Designing a minibinder against RibD

The target is the riboflavin biosynthesis protein RibD from Bacteroidota.

Target sequence: MRKIKLYIAMSLNGKIAEKDGSVDWLYVKDNDDNPDHGYQKFYDSIDTTIQGSSTYKQVESWGIDFPYPNKKNYVITRDKSLENNENVTFVNTNHIEFINDLKQEEGKDIWLIGGGLVNTMLLNEGLIDELQIFVMPIILQDGIDLFQNLPNRTDLKKIKTINHDSGAVEINYQILK

Starting binder sequence: KKRISMTELVREILERFAGRPDTDSERVRSFLSSEAPSVFDFVRIVRPVLPPGVTFEEAIKEVRSR

Backbone model:
Amino acid sequence: MRKIKLYIAMSLNGKIAEKDGSVDWLYVKDNDDNPDHGYQKFYDSIDTTIQGSSTYKQVESWGIDFPYPNKKNYVITRDKSLENNENVTFVNTNHIEFINDLKQEEGKDIWLIGGGLVNTMLLNEGLIDELQIFVMPIILQDGIDLFQNLPNRTDLKKIKTINHDSGAVEINYQILK
Amino acid sequence: KKRISMTELVREILERFAGRPDTDSERVRSFLSSEAPSVFDFVRIVRPVLPPGVTFEEAIKEVRSR
């Protein structure tokens, strides 16, 4: 059965972005030879992405080609005026029903890219199956939380932990129902 | 505005802020040859060539505003 996997970096104190959206915090001074932390292998294991509109707009503002070619890419939004394009389908209503339907389709796994509001929505609906979290060696003063105010505790089962030479600690959890 | 690839954006930033890409670095060579490079590697390559106090977003704006 295909899974929704939250694959994301965060600060030691649980921030996934600074308030202004800056990505500078992702830099760690390192001297290792492991350049991608397993990204290409993960990317090849998925065929579908889900992200929030703020995350989408930030990358769009860079003026680059959509970074996830040849995937089924969905942007969760409330803006009904956005038109689909060759890379992206905008989902502007019935978000939970749509995502449940995605999980019932045949295919590879689904990458939940972020951000905090979409992460929270999917966690609250029991739709996230696994966490693959890269804890970066930095504490941020302010920013966007990985998950926002949650009404309930969620239990986790460890799958594995990997120490990267960059100083990042990769933690893989299964979300328990 | 016309879109460019992430690798071309990085090349433009390296040229603007460092003069020439560092092709002796395995990390840089691997990134520039990738068809789907990660944002994480983008940051790891670009941050070291930027002056202190210049953010990624400022650097991107500078090379894309021409």

Every structure and outcome here reflects a computed prediction of the interface, not a laboratory measurement.

1. What happens when the binder has lysine in place of Arg3, proline in place of Glu26 and serine in place of Thr55? The mutant is predicted to be neutral, so the starting design remains the incumbent, the best so far. In the binder's opening loop, lysine preserves arginine's positive charge and its salt bridge to target Glu60. The other two positions hardly engage the target before or after.

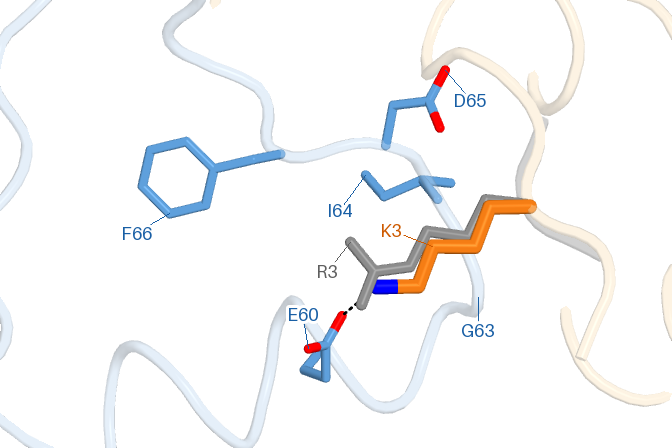
Lysine (orange) in place of binder Arg3 (gray), with target residues in blue, including Glu60, Ile64 and Asp65. The close-ups each come from a single predicted structure, whose polar contacts are dashed; the text goes by what most predictions agree on, which may be fewer bonds.

2. What about serine in place of Phe40, asparagine in place of Thr55 and serine in place of Ile60? The rank is about the same, and the incumbent stays. In helix 3, position 40 gives up its contacts with target His37 and Met136, while in helix 4, Ser60 adds a hydrogen bond to the backbone of target Trp62. Gains and losses may cancel.

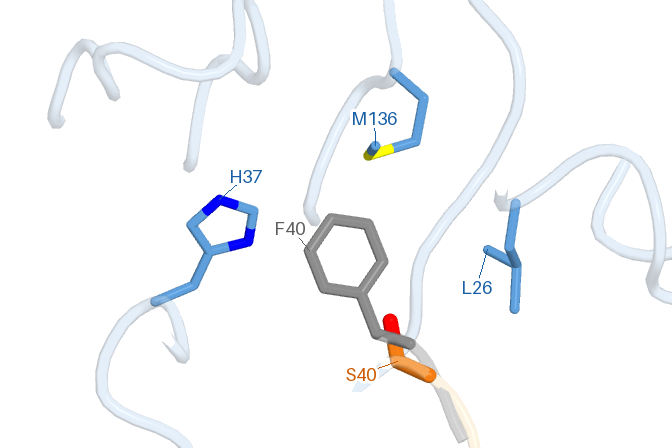
Serine in place of binder Phe40, with target Leu26, His37 and Met136.

3. How does the binder fare with serine in place of Phe40, alanine in place of Pro48 and tyrosine in place of Phe56? This mutant is computed to be neutral and is not kept. Tyr56 lies against target Asp24 and Trp62 but lacks phenylalanine's backbone hydrogen bond to the former. Salt bridges to target Asp24 and Asp30 also disappear, so the contacts do not explain the steady rank.

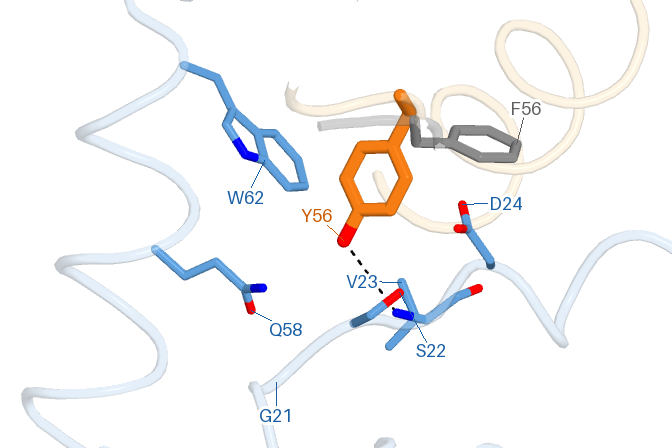
Tyrosine in place of binder Phe56, with target Val23, Asp24 and Trp62.

4. What comes of histidine in place of Ser30, methionine in place of Arg47 and serine in place of Thr55? The mutant is predicted to bind far better and becomes the incumbent. His30 gives helix 2 a new contact with target Asp36. In helix 3, Met47 forgoes arginine's salt bridge to target Asp24 and rests against that residue and target Tyr27, while Ser55 stays peripheral. A flexible, nonpolar side chain may suit the tyrosine ring, though no replacement can be credited alone.

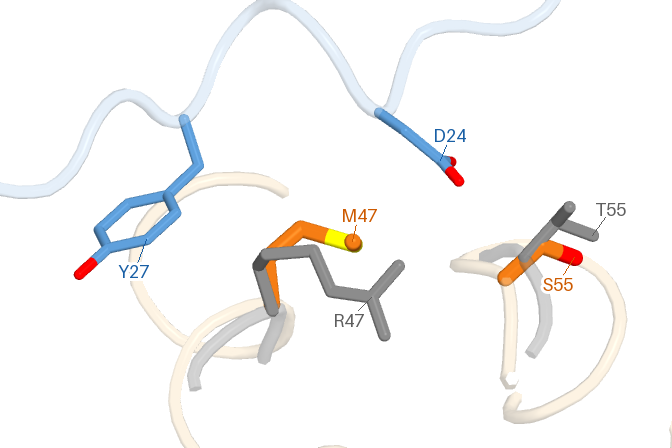
Methionine in place of binder Arg47 and serine in place of Thr55, with target Asp24 and Tyr27.

5. What is the effect of lysine in place of Arg3, proline in place of Glu26 and proline in place of Val39? The mutant ranks lower and is set aside. Lys3 retains the salt bridge to target Glu60, but position 39, at the start of helix 3, shifts from target Trp62 and Pro67 to Pro67 and Tyr68. Since the first two replacements appear in a neutral mutant, losing the tryptophan contact is a plausible cause.

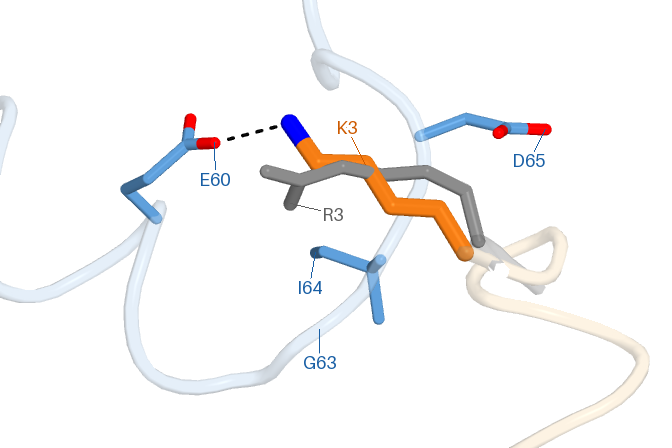
Lysine in place of binder Arg3, with target Glu60, Gly63, Ile64 and Asp65.

6. What follows from tryptophan in place of Arg3, glycine in place of His30 and phenylalanine in place of Val43? The combination is computed to be highly unfavorable and is dropped. No reliable bound arrangement emerges, so the new contacts are unknown. Tryptophan cannot form the salt bridge to target Glu60, glycine may loosen helix 2, and phenylalanine may crowd target Val23 and Leu26, but these are conjectures.

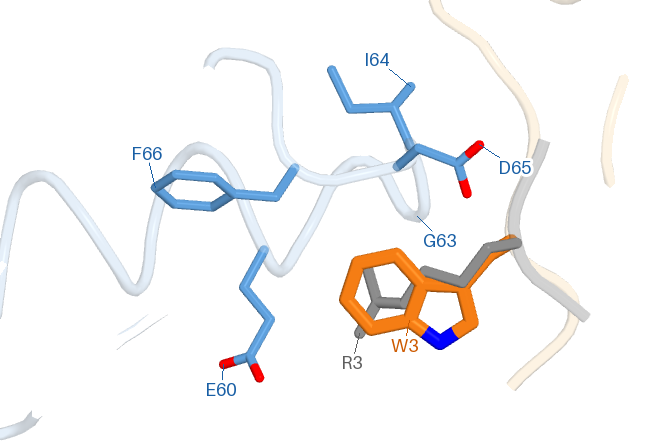
Tryptophan in place of binder Arg3, with target Glu60, Gly63 and Ile64.

7. How about glutamine in place of Glu26, isoleucine in place of Phe42 and valine in place of Ile60? The mutant is predicted to bind worse, and the incumbent holds. Gln26 keeps a backbone hydrogen bond to target Asp33, and Val60 still meets target Trp62. Ile42, however, loses the contacts that the helix 3 phenylalanine makes with target Trp62 and Ile64, suggesting that this nonpolar patch needs the ring's reach.

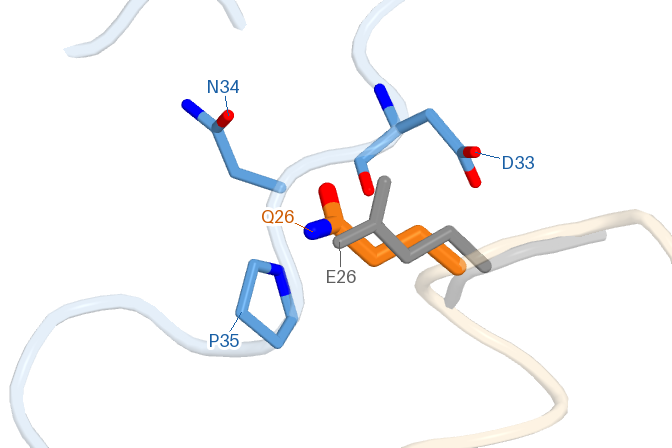
Glutamine in place of binder Glu26, with target Asp33, Asn34 and Pro35.

8. Where does a mutant rank with alanine in place of Phe40, glutamate in place of Asp41 and arginine in place of Met47? It ranks far lower and is discarded. Ala40 loses target Met136 and only grazes Leu26, while Glu41 has no lasting partner. Arg47 restores the salt bridge to target Asp24, but binder Arg44 loses its own to target Asp30. The result fits a preference for methionine at 47 without isolating it.

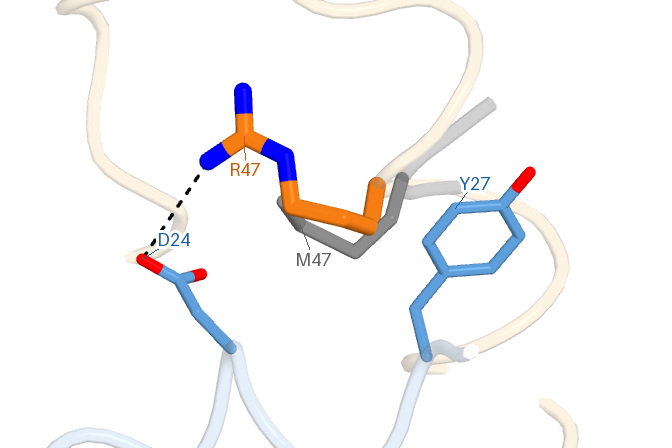
Arginine in place of binder Met47, with target Asp24 and Tyr27.

9. What do methionine in place of Ile4, valine in place of Phe40 and glycine in place of Glu57 do? Together they are predicted to be neutral, leaving the incumbent unchanged. Position 4 bonds to target Gly63 and Asp65 backbone to backbone, which methionine also manages. Val40 loses target Met136 and Gly57 loses target Trp62, so those contacts appear dispensable here.

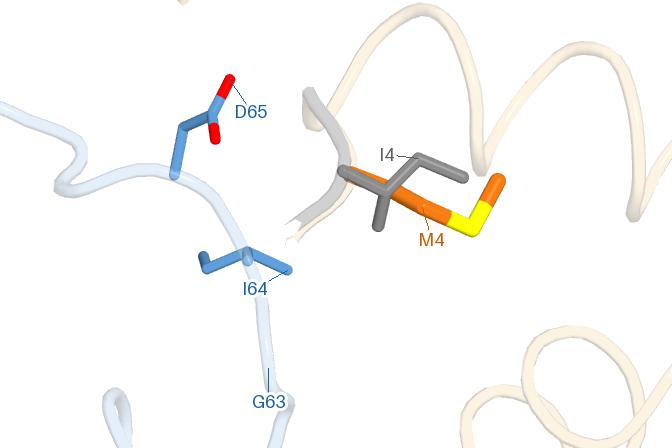
Methionine in place of binder Ile4, with target Gly63, Ile64 and Asp65.

10. What results from leucine in place of Pro37, tyrosine in place of Phe40 and aspartate in place of Arg44? The set is predicted to be strongly deleterious and is rejected. Leu37 stays marginal, and Tyr40 retains contact with target Leu26 and Met136. Asp44 reverses a charge in helix 3, and target Asp30 loses its salt bridges to both binder positions 44 and 27. Repulsion from this acidic target loop is a likely contributor.

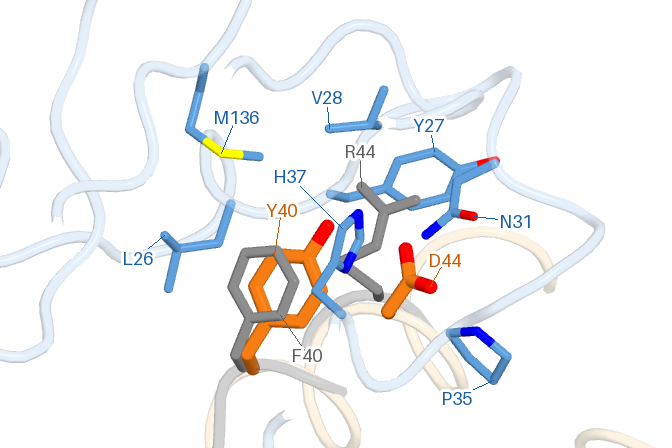
Tyrosine in place of binder Phe40 and aspartate in place of Arg44, with target Leu26, Tyr27, His37 and Met136.

11. What happens with lysine in place of Arg3, proline in place of Glu26 and isoleucine in place of Val39? The mutant ranks higher, and all three replacements pass into the incumbent. Lys3 still pairs with target Glu60, and Pro26 removes a negative charge near target Asp33. Ile39 meets target Val59 and Trp62, where valine meets Trp62 and Pro67. Only position 39 differs from mutant 5, so isoleucine is favored over proline, probably because its larger nonpolar side chain stays against the tryptophan.

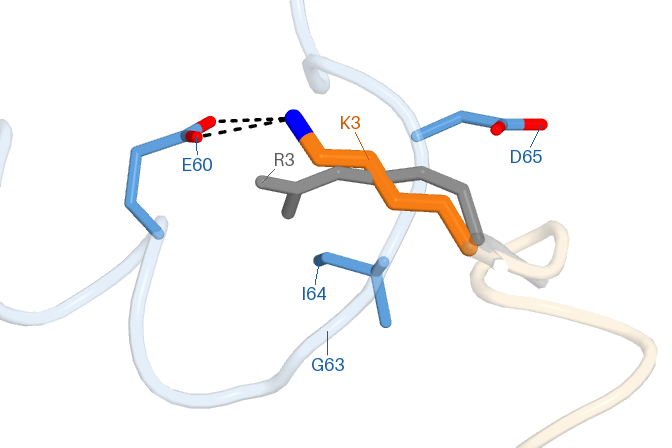
Lysine in place of binder Arg3, beside target Glu60, Gly63, Ile64 and Asp65.

12. How does the design respond to leucine in place of Met6, leucine in place of Arg27 and serine in place of Glu57? It is predicted to bind far worse, so none is kept. Leu6 still touches target Ile64, but Ser57 loses hydrogen bonds to target Gln58 and Trp62. In helix 2, Leu27 trades a salt bridge to target Asp30 for contact with target Pro35, and binder Arg44 loses its bridge too. Because mutant 9 tolerates losing Glu57, the missing positive charge is the likelier cause.

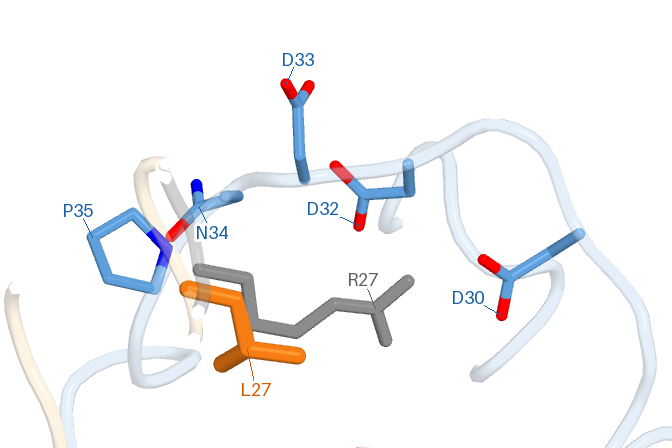
Leucine in place of binder Arg27, with target Asp30, Asp32 and Pro35.

13. What about asparagine in place of Ser25, glutamine in place of Ala36 and alanine in place of Ile45? This mutant is computed to be favorable and takes over as the incumbent. Loop residue Gln36 lies against target Tyr43 and Pro69, as alanine does, and the other two positions stay off the target. Nearby, binder Pro26 and Arg27 gain contacts with target Pro35 and Tyr27, respectively. A subtle repositioning may help, but the contacts single out no replacement.

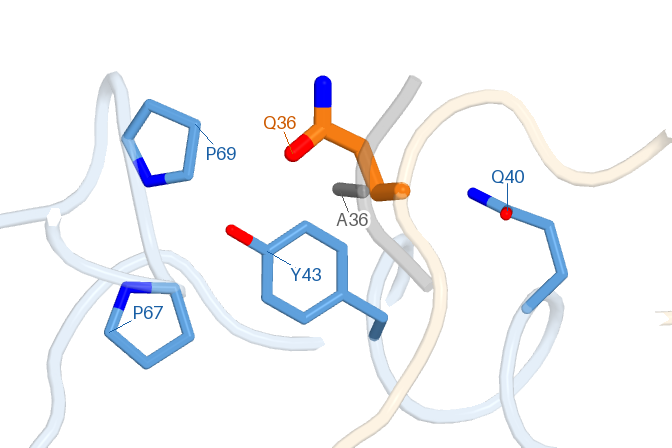
Glutamine in place of binder Ala36, with target Gln40, Tyr43, Pro67 and Pro69.

14. What is the outcome with proline in place of Arg20, alanine in place of Asp41 and serine in place of Pro48? The mutant is predicted to be deleterious and goes no further. Neither Pro20 nor Ala41 engages the target, and Ser48 keeps proline's contact with target Tyr27. Elsewhere, binder Glu57 loses its hydrogen bond to target Gln58. The cost may be indirect, as the replaced positions offer no clear explanation.

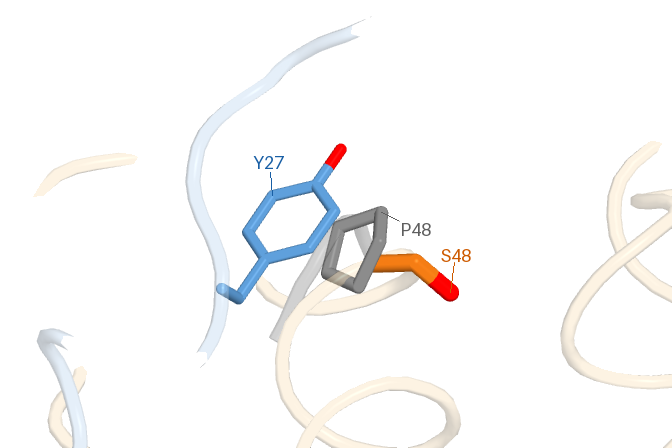
Serine in place of binder Pro48, with target Tyr27.

15. How do methionine in place of Ile4, alanine in place of Pro26 and arginine in place of Phe56 fare? The mutant ranks much lower, and the incumbent stands. Met4 keeps its backbone bonds, and position 26 moves from target Pro35 to Asp33. In helix 4, Arg56 gains a salt bridge to target Asp24 but loses phenylalanine's contact with target Val23. A charge pair may be poor compensation for that nonpolar fit.

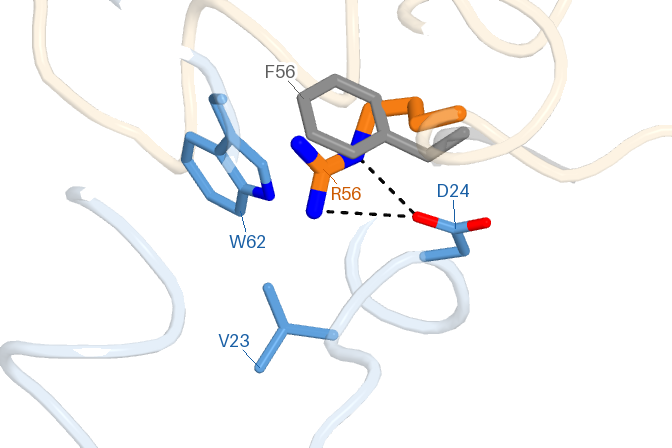
Arginine in place of binder Phe56, with target Val23, Asp24 and Trp62.

16. What comes of isoleucine in place of Ser38, lysine in place of Phe40 and serine in place of Arg64? They are computed to be very unfavorable together and are left behind. Ile38 still meets target Tyr39, and position 64 remains marginal. Lys40 hydrogen bonds to target His37 but leaves target Leu26 and Met136. Since serine and valine at 40 appear in neutral mutants, a charge beside these nonpolar residues may matter more than the missing ring.

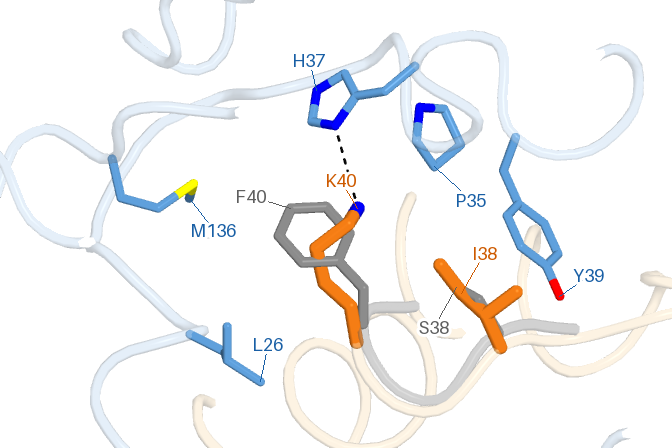
Lysine in place of binder Phe40 and isoleucine in place of Ser38, with target Leu26, His37, Tyr39 and Met136.

17. What follows from histidine in place of Lys3, histidine in place of Ser38 and alanine in place of Pro48? Predicted binding is far worse, and the incumbent is retained. His3, likely uncharged, reduces the salt bridge with target Glu60 to a hydrogen bond. His38 and Ala48 keep their respective contacts with target Tyr39 and Tyr27. The lost charge may be responsible, although this mutant and the previous one also share a bulkier residue at 38.

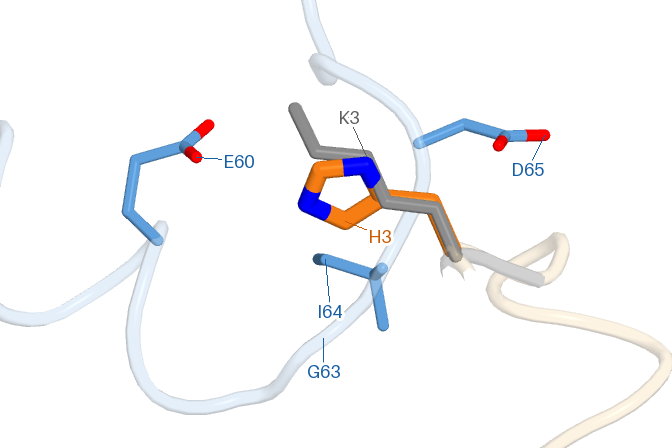
Histidine in place of binder Lys3, with target Glu60, Gly63, Ile64 and Asp65.

18. What is the effect of arginine in place of Lys1, histidine in place of Met6 and methionine in place of Arg27? The mutant ranks lower and is not adopted. Arg1 only brushes target Glu60, and His6 in helix 1 loses target Ile64. Met27 stays against target Tyr27 but cannot form arginine's salt bridges to target Asp30 and Asp32, again suggesting that this loop prefers a positive partner.

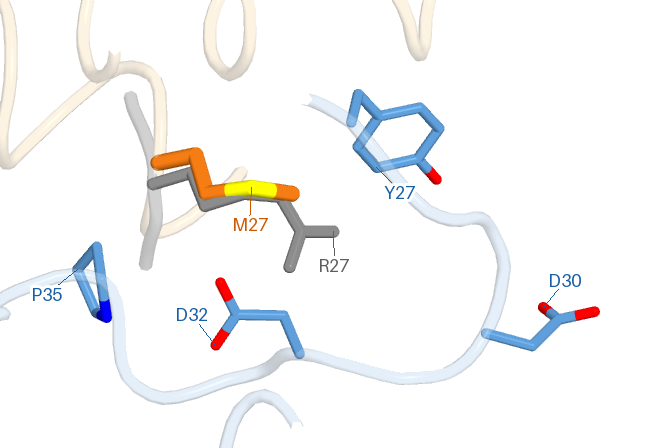
Methionine in place of binder Arg27, with target Tyr27, Asp30, Asp32 and Pro35.

The best design overall is mutant 13, which also carries the replacements from mutants 4 and 11. It ranks far higher than the start, and its interface is predicted with confidence.

Final binder sequence: KKKISMTELVREILERFAGRPDTDNPRVRHFLSSEQPSIFDFVRAVMPVLPPGVSFEEAIKEVRSR

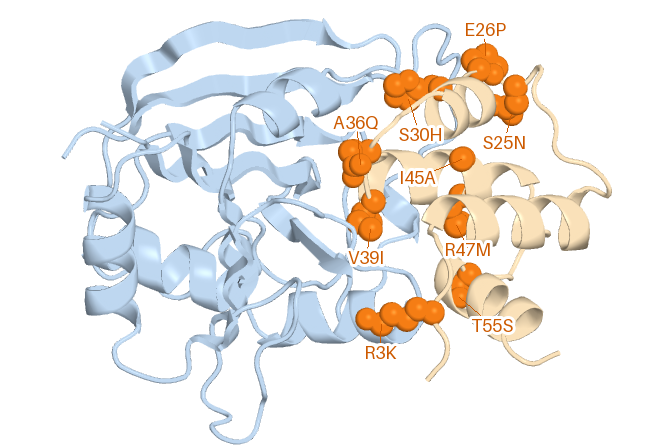
The whole final complex, with the target in pale blue, the binder in pale orange and side chains that differ from the start as orange spheres.

Against this target, the predictions favor nonpolar contacts flanked by well-placed positive charges, although grouped replacements make most individual preferences inferences. Binder Ile39, Phe42 and Phe56 gather around target Trp62, binder Val43 meets target Val23 and Leu26, and binder Met47 lies against target Tyr27. These positions appear to want hydrophobic side chains, with aromatic rings at 42 and 56. Histidine at 30 and glutamine at 36 extend the interface in higher-ranking mutants.

The favored charges are lysine or arginine at binder position 3, facing target Glu60, and arginines at 27 and 44, facing the loop around target Asp30. Binder position 4 contributes mainly through its backbone, and position 40 can tolerate serine or valine. The predictions argue against proline at 39, aspartate at 44, uncharged residues at 3 or 27, and possibly lysine at 40 or bulk at 38. They also discourage arginine at 47 or 56: each makes a salt bridge to target Asp24, yet the designs predicted to bind best are nonpolar at both positions.